# Fitting a nanobody to an ATP synthase epsilon subunit

How do you grip a surface where oily side chains sit right beside polar and charged ones? Covering the oily groups is usually rewarding, but every polar group that loses its water needs a new partner. That is the problem posed by a patch of strands and loops on our target, the ATP synthase F1 subcomplex epsilon subunit from Katanobacteria.

Here is the target sequence: MKSNPITDHLEVTVRSRDKNYFTGRALSISSQNAKGPFDILPMHANFITLLTSNVTIKKETGEEQIVKIEKGVLRVMSGKVDVFVESLA

And here is our starting binder, a nanobody of 121 residues: QVQLQESGGGLVQAGGSLRLSCAASGRTFSIYYMGWFRQAPGTEREFVAAIKWSSDSTYYADSVKGRFTISIDKAKNTVYLQMNSLKPEDTAVYYCAATESGRIGNSPKYWGQGTQVTVSS

Structure prediction before any mutation:
């Protein structure tokens, strides 16, 4: 079974003003805002939200990486996911 | 296409516990998130807890973390909310909700009828 290569992954950057916590491809991003949990999958519509929980990155290998944050902003634009982390406590 | 039925609400003293159940029926294979919202009189309905059907990952509102636990019995298509250390401010109608999409908070597609939880001091 083949999937569409353009739609198979997200390009993800998770960073603060001073540090990069993750840059690379992912199958999905999971997190939470004030209204509840959400997943970002390939082909996701444009979306901007405040984050209230950690960001879980599902890598192309299937392995998950958790970036621990308290607050941040997530932006999805045309398959690119940018997470802007407020500085850690 | 999915029907949700809550049970387990009632009256309890502050500090007490209740366990809510939500049974899903119909085309349950399409459920992505399932969870609980609550609404007190004169307020907007607010998110309480959710579980992702595929991975059992759990999510909680800050106001209930450490006191409430959501769990799932996939064989019964049933989600539970164990509510411990209840406070008067937990008094609300609790609604079960389900989505077919990766977001529960914006527009859950399916809702139960609600079950009243009343916490007296």
């Amino acid at each position: 079974m083949k999937s569409n290569p353009i739609t198979d992954h997200l390009e993800v950057t998770v960073r603060s003003r001073d540090k990069n916590y993750f840059t690379g491809r992912a199958l999905s991003i999971s997190s939470q805002n004030a209204k509840g949990p959400f997943d970002i999958l390939p082909m996701h519509a444009n979306f901007i939200t405040l984050l209230t929980s950690n960001v879980t990155i599902k890598k192309e290998t299937g392995e998950e990486q958790i970036v621990k944050i308290e607050k941040g902003v997530l932006r999805v634009m045309s398959g690119k996911v940018d997470v802007f982390v407020e500085s850690l406590a | 296409q999915v029907q949700l039925q809550e049970s387990g609400g009632g009256l309890v003293q502050a500090g007490g516990s209740l366990r809510l159940s939500c049974a899903a029926s119909g085309r349950t294979f399409s459920i992505y998130y399932m969870g609980w919202f609550r609404q007190a009189p004169g307020t907007e309905r607010e998110f309480v807890a959710a579980i992702k059907w595929s991975s059992d990952s759990t999510y909680y509102a800050d106001s209930v973390k450490g006191r409430f636990t959501i769990s799932i019995d996939k064989a019964k298509n049933t989600v539970y909310l164990q509510m411990n250390s209840l406070k008067p401010e937990d008094t609300a109608v609790y609604y079960c909700a389900a989505t077919e999409s990766g977001r529960i908070g914006n527009s859950p597609k399916y809702w139960g009828q609600g079950t009243q939880v009343t916490v007296s001091s």

The structures and binding effects you will meet, however plausible, are all computed rather than measured. Numbering runs sequentially along each chain, with no antibody scheme. Each round is compared with the baseline, the best design so far. We begin with a nanobody that cannot be placed on the target with confidence.

## Tyrosine 33 to phenylalanine, tyrosine 59 to leucine

For binding to the target, this pair is predicted to be detrimental. Position 33, in the binding loop CDR1, loses a hydroxyl, while position 59, in CDR2, trades its ring for a branched hydrocarbon. Neither design has a reliable pose, so contacts cannot explain the decline.

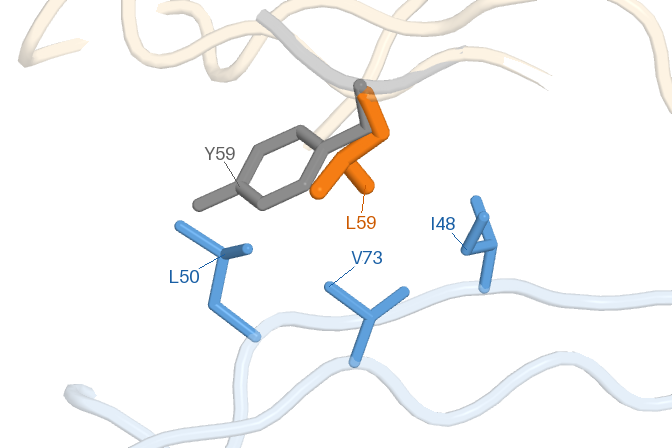
Tyrosine 59 to leucine, with the old binder laid onto the new pose, showing the old side chain in gray, the new in orange, and target Ile48, Leu50 and Val73 in blue. Each close-up shows one of several predicted models, with close polar atoms joined by dashes; the text counts only contacts that most of the models share.

## Tyrosine 33 to methionine, tyrosine 59 to arginine

So here's the deal with this variant: it is expected to bind the target worse. Two aromatic rings give way to flexible chains, one nonpolar and one positive. The placement remains uncertain, and we cannot divide the blame.

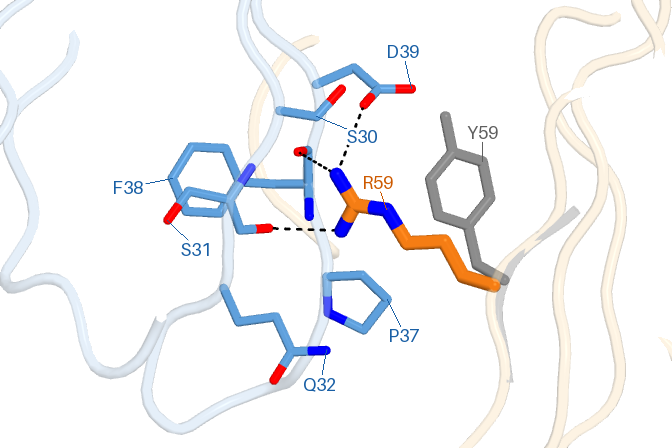
Tyrosine 59 to arginine, with the old binder laid onto the new pose, alongside target Gln32, Pro37 and Asp39.

## Tyrosine 33 to isoleucine, arginine 103 to proline

Against the target, this combination is modelled as unfavorable. Isoleucine removes the ring at 33, while proline removes a charge and restricts the backbone of CDR3. Either could matter, but we have no trustworthy contacts to consult.

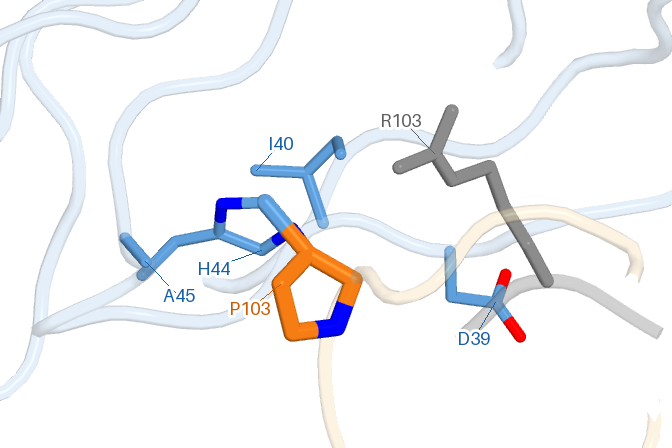
Arginine 103 to proline, with the old binder laid onto the new pose, alongside target Asp39, Ile40 and His44.

## Glycine 105 to glutamate

The predicted binding verdict on this substitution: steady. Adding a negative side chain to CDR3 makes little apparent difference and leaves the pose unresolved. We keep glycine.

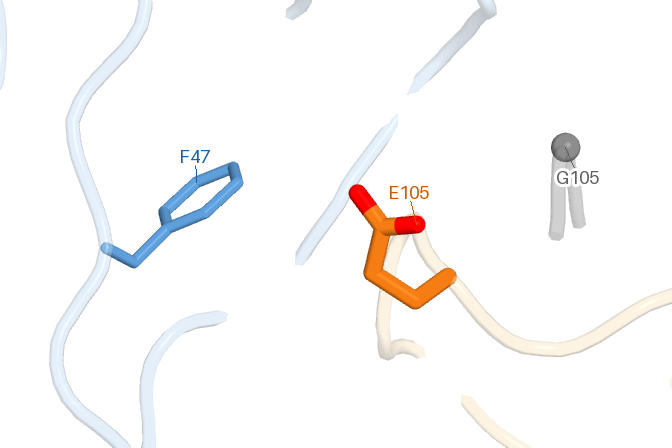
Glycine 105 to glutamate, with the old binder laid onto the new pose, alongside target Phe47.

## Tyrosine 33 to tryptophan

The computed binding outlook for tryptophan is likely negative. Its larger ring system offers more surface to bury, yet no convincing pose emerges, so the structural reason stays open.

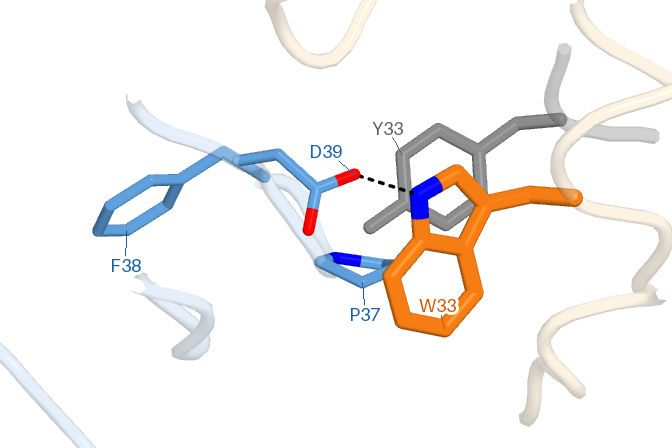
Tyrosine 33 to tryptophan, shown with target Pro37, Phe38 and Asp39.

## Tyrosine 59 to valine

For binding, valine here is predicted to be detrimental. This round changes position 59 alone, suggesting that tyrosine offers something a short, branched side chain lacks, though without a dependable pose we cannot say what. The starting design is still our baseline.

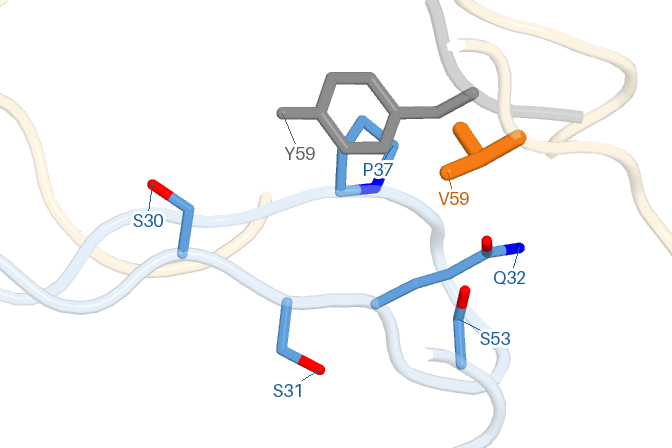
Tyrosine 59 to valine, shown with target Ser30, Gln32 and Pro37.

## Tyrosine 33 to phenylalanine, arginine 103 to histidine

Here's the deal with this pair: it is predicted to bind far better, and we now have a credible pose. Binder Phe33 rests against target Pro37 and Phe38. Binder His103 nestles against target Phe38 and Phe47 and hydrogen bonds to target His44.

Phenylalanine plausibly suits those nonpolar rings, while histidine offers both a flat face and polar nitrogens. But phenylalanine 33 also appeared in a losing pair, and neither substitution is tested alone, so the credit stays with the combination. Both enter the baseline.

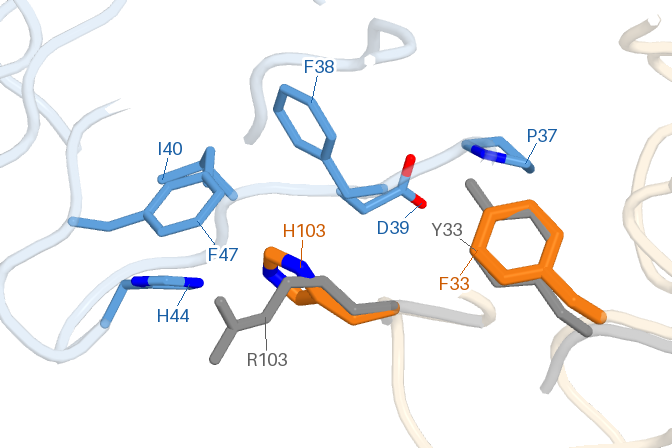
Arginine 103 to histidine and tyrosine 33 to phenylalanine, shown with target Pro37, Phe38, His44 and Phe47.

## Isoleucine 104 to histidine

Against the target, this substitution is modelled as strongly unfavorable. In the baseline, CDR3's Ile104 touches target Gly36 and Pro37, and its backbone hydrogen bonds to the backbone of Pro37. With histidine, the pose becomes uncertain. Perhaps a polar ring makes a poor cover for that proline.

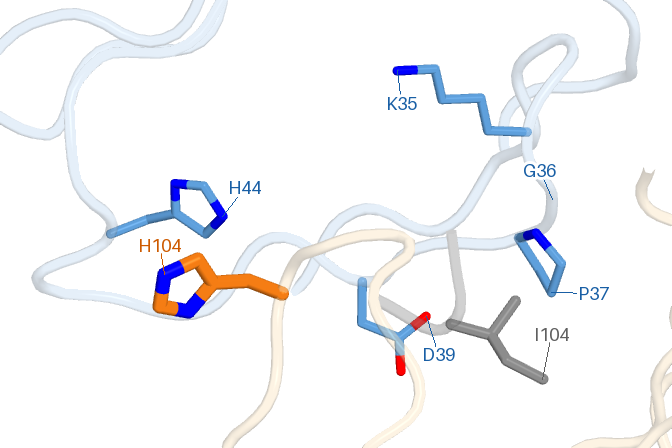
Isoleucine 104 to histidine, with the variant laid onto the earlier pose, alongside target Lys35, Gly36 and Pro37.

## Isoleucine 104 to phenylalanine

The predicted binding verdict on phenylalanine: improved. Binder Phe104 keeps the backbone hydrogen bond and the packing with target Pro37, although the contact with target Gly36 goes. The contacts alone do not explain the gain, but a broad, nonpolar face may fit the proline ring better. We carry Phe104 forward.

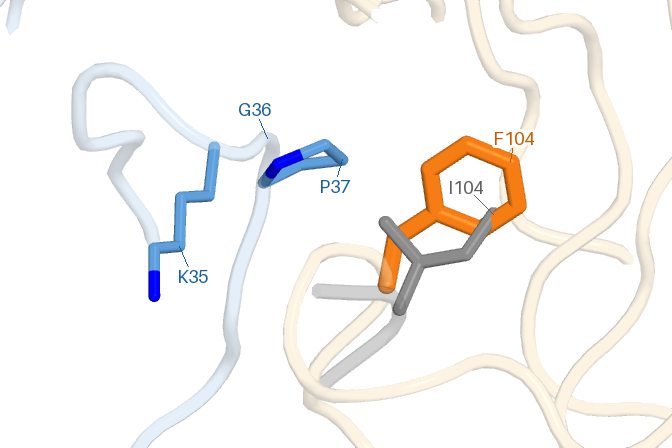
Isoleucine 104 to phenylalanine, shown with target Lys35, Gly36 and Pro37.

## Tyrosine 59 to glutamate, histidine 103 to tyrosine

The computed binding outlook for this pair is likely negative, by a wide margin. Locally, things look attractive. Binder Glu59 still touches target Pro37 and adds a hydrogen bond to target Gln32. Binder Tyr103 keeps histidine's contacts and adds packing against target Ile40 and His44, while binder Tyr32 reaches target Leu41.

Now look elsewhere. Binder Phe47 loses target Lys35, binder Ala50 loses target Pro37, and the backbone of binder Tyr60 loses its hydrogen bond to target Gln32. The local gains may come at the expense of how the whole nanobody sits. We keep neither substitution.

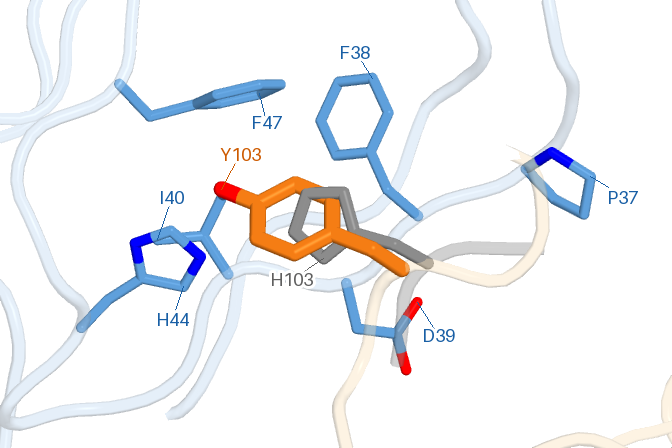
Histidine 103 to tyrosine, shown with target Phe38, Ile40, His44 and Phe47.

## Phenylalanine 104 to threonine

For binding to the target, threonine is predicted to be highly detrimental. Where binder Phe104 holds target Pro37 through packing and a backbone hydrogen bond, the variant has no reliable placement. A small, polar side chain probably covers too little of the proline.

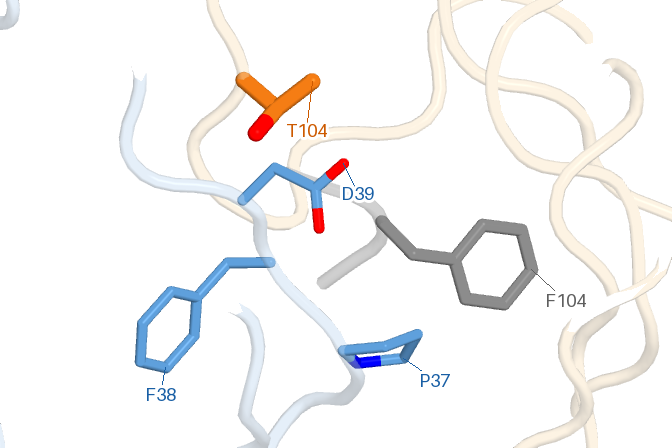
Phenylalanine 104 to threonine, with the variant laid onto the earlier pose, alongside target Pro37, Phe38 and Asp39.

## Glycine 102 to proline

So here's the deal with the proline variant: it is expected to bind better. Binder Gly102 makes a backbone-to-backbone hydrogen bond with target Asp39. Proline preserves it and adds packing against target Asp39 and Leu41, while binder Tyr59 gains contact with target Gln32. Proline may also stiffen CDR3 in a useful shape, lowering the cost of ordering the loop. Pro102 joins the baseline.

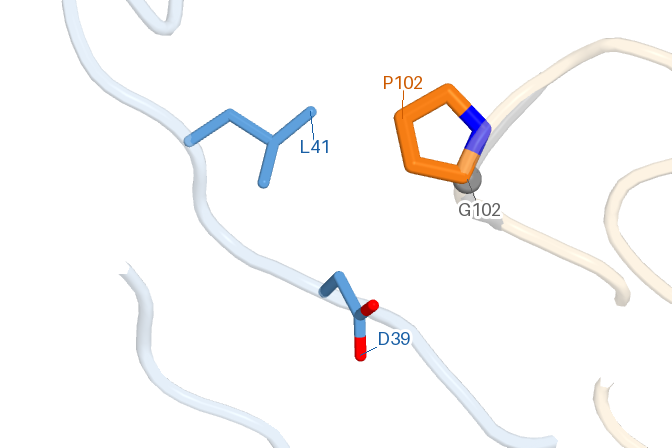
Glycine 102 to proline, shown with target Asp39 and Leu41.

## Alanine 50 to threonine, proline 102 to lysine

Against the target, these substitutions are modelled as strongly unfavorable. Binder Thr50, in CDR2, touches target Pro37 as alanine does. Binder Lys102 retains the backbone bond to target Asp39 and the contact with target Leu41, but it stops packing against Asp39 and forms no salt bridge with it.

Binder Lys52 also loses its hydrogen bond to target Ser30, and binder Tyr59 parts from target Gln32. Crowding at 50, a looser loop at 102, or both could be responsible.

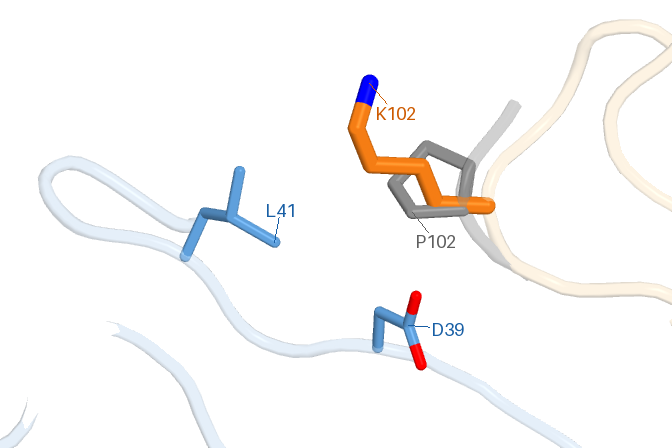
Proline 102 to lysine, shown with target Asp39 and Leu41.

## Tyrosine 32 to serine

The predicted binding verdict on this CDR1 substitution: worsened. Binder Tyr32 lies against target Asp39 and hydrogen bonds to it, whereas serine makes no lasting contact. Both carry a hydroxyl, so the ring's reach and surface seem to be what matter. Tyrosine stays.

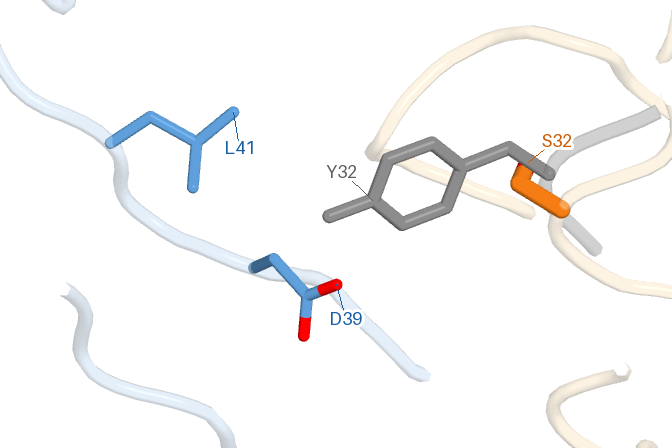
Tyrosine 32 to serine, shown with target Asp39 and Leu41.

## Phenylalanine 104 to aspartate

The computed binding outlook for aspartate is sharply negative. Position 104 gives up both its packing and its backbone bond with target Pro37, leaving no stable contact. The pose shifts, and binder His103 comes away from target Phe38 and Phe47. Burying a charge against proline is probably costly, which fits the declines with histidine and threonine here.

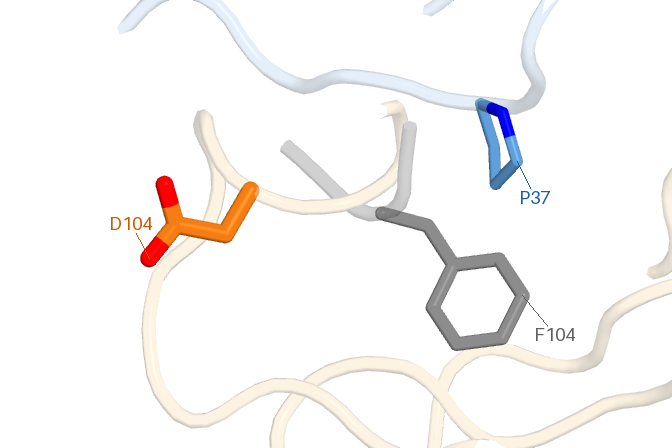
Phenylalanine 104 to aspartate, shown with target Pro37.

## Lysine 52 to serine, tyrosine 59 to glutamine

For binding, this CDR2 pair is predicted to be severely detrimental. In the baseline, binder Lys52 hydrogen bonds to target Ser30 and forms a salt bridge with target Asp39, while binder Tyr59 leans on target Gln32 and Pro37. The variant cannot be placed confidently. Losing the charge and the ring plausibly removes support at both spots, though we cannot separate their effects.

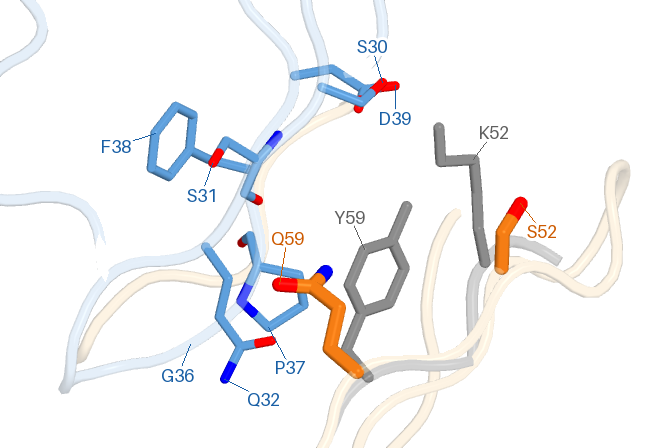
Tyrosine 59 to glutamine and lysine 52 to serine, with the variant laid onto the earlier pose, alongside target Ser30, Gln32, Pro37 and Asp39.

## What this target wants from a binder

The best design combines tyrosine 33 to phenylalanine, glycine 102 to proline, arginine 103 to histidine and isoleucine 104 to phenylalanine. It is predicted to bind far better than the start, with a confidently modelled interface.

Here is its sequence: QVQLQESGGGLVQAGGSLRLSCAASGRTFSIYFMGWFRQAPGTEREFVAAIKWSSDSTYYADSVKGRFTISIDKAKNTVYLQMNSLKPEDTAVYYCAATESPHFGNSPKYWGQGTQVTVSS

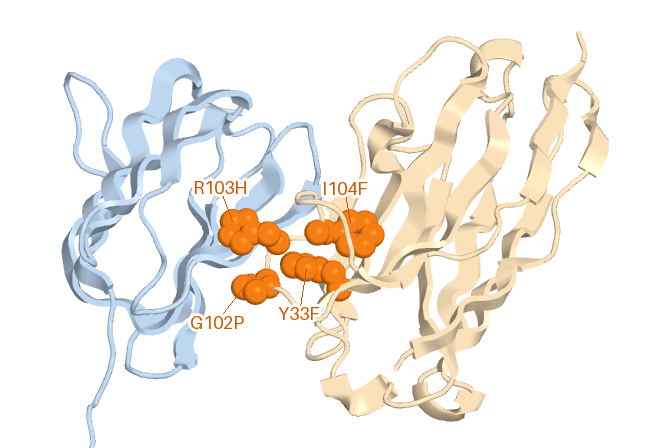
The whole final complex, with the target in pale blue, the binder in pale orange, and side chains that differ from the start as orange spheres.

The predictions favor a CDR3 whose backbone hydrogen bonds to the target strand at Pro37 and Asp39. On that loop, they favor proline at 102, a compact, hydrogen-bonding histidine at 103, and a nonpolar side chain at 104, where phenylalanine is the best of those tried. Binder Phe33, Ala50, Tyr59 and framework Phe47 complete the packing around target Pro37.

The target's polar groups get partners too. Target Asp39 meets the binder's positive Lys52 and long-reaching Tyr32, and target Gln32 meets the backbone of binder Tyr60.

The predictions argue against polar or charged residues at binder position 104 and against shortening Tyr32 to serine. Every variant that replaces Tyr59 also fares worse, although only valine is tested alone. Above all, they favor keeping the whole interface seated, so be wary of extra contacts in one place that cost you established ones in another.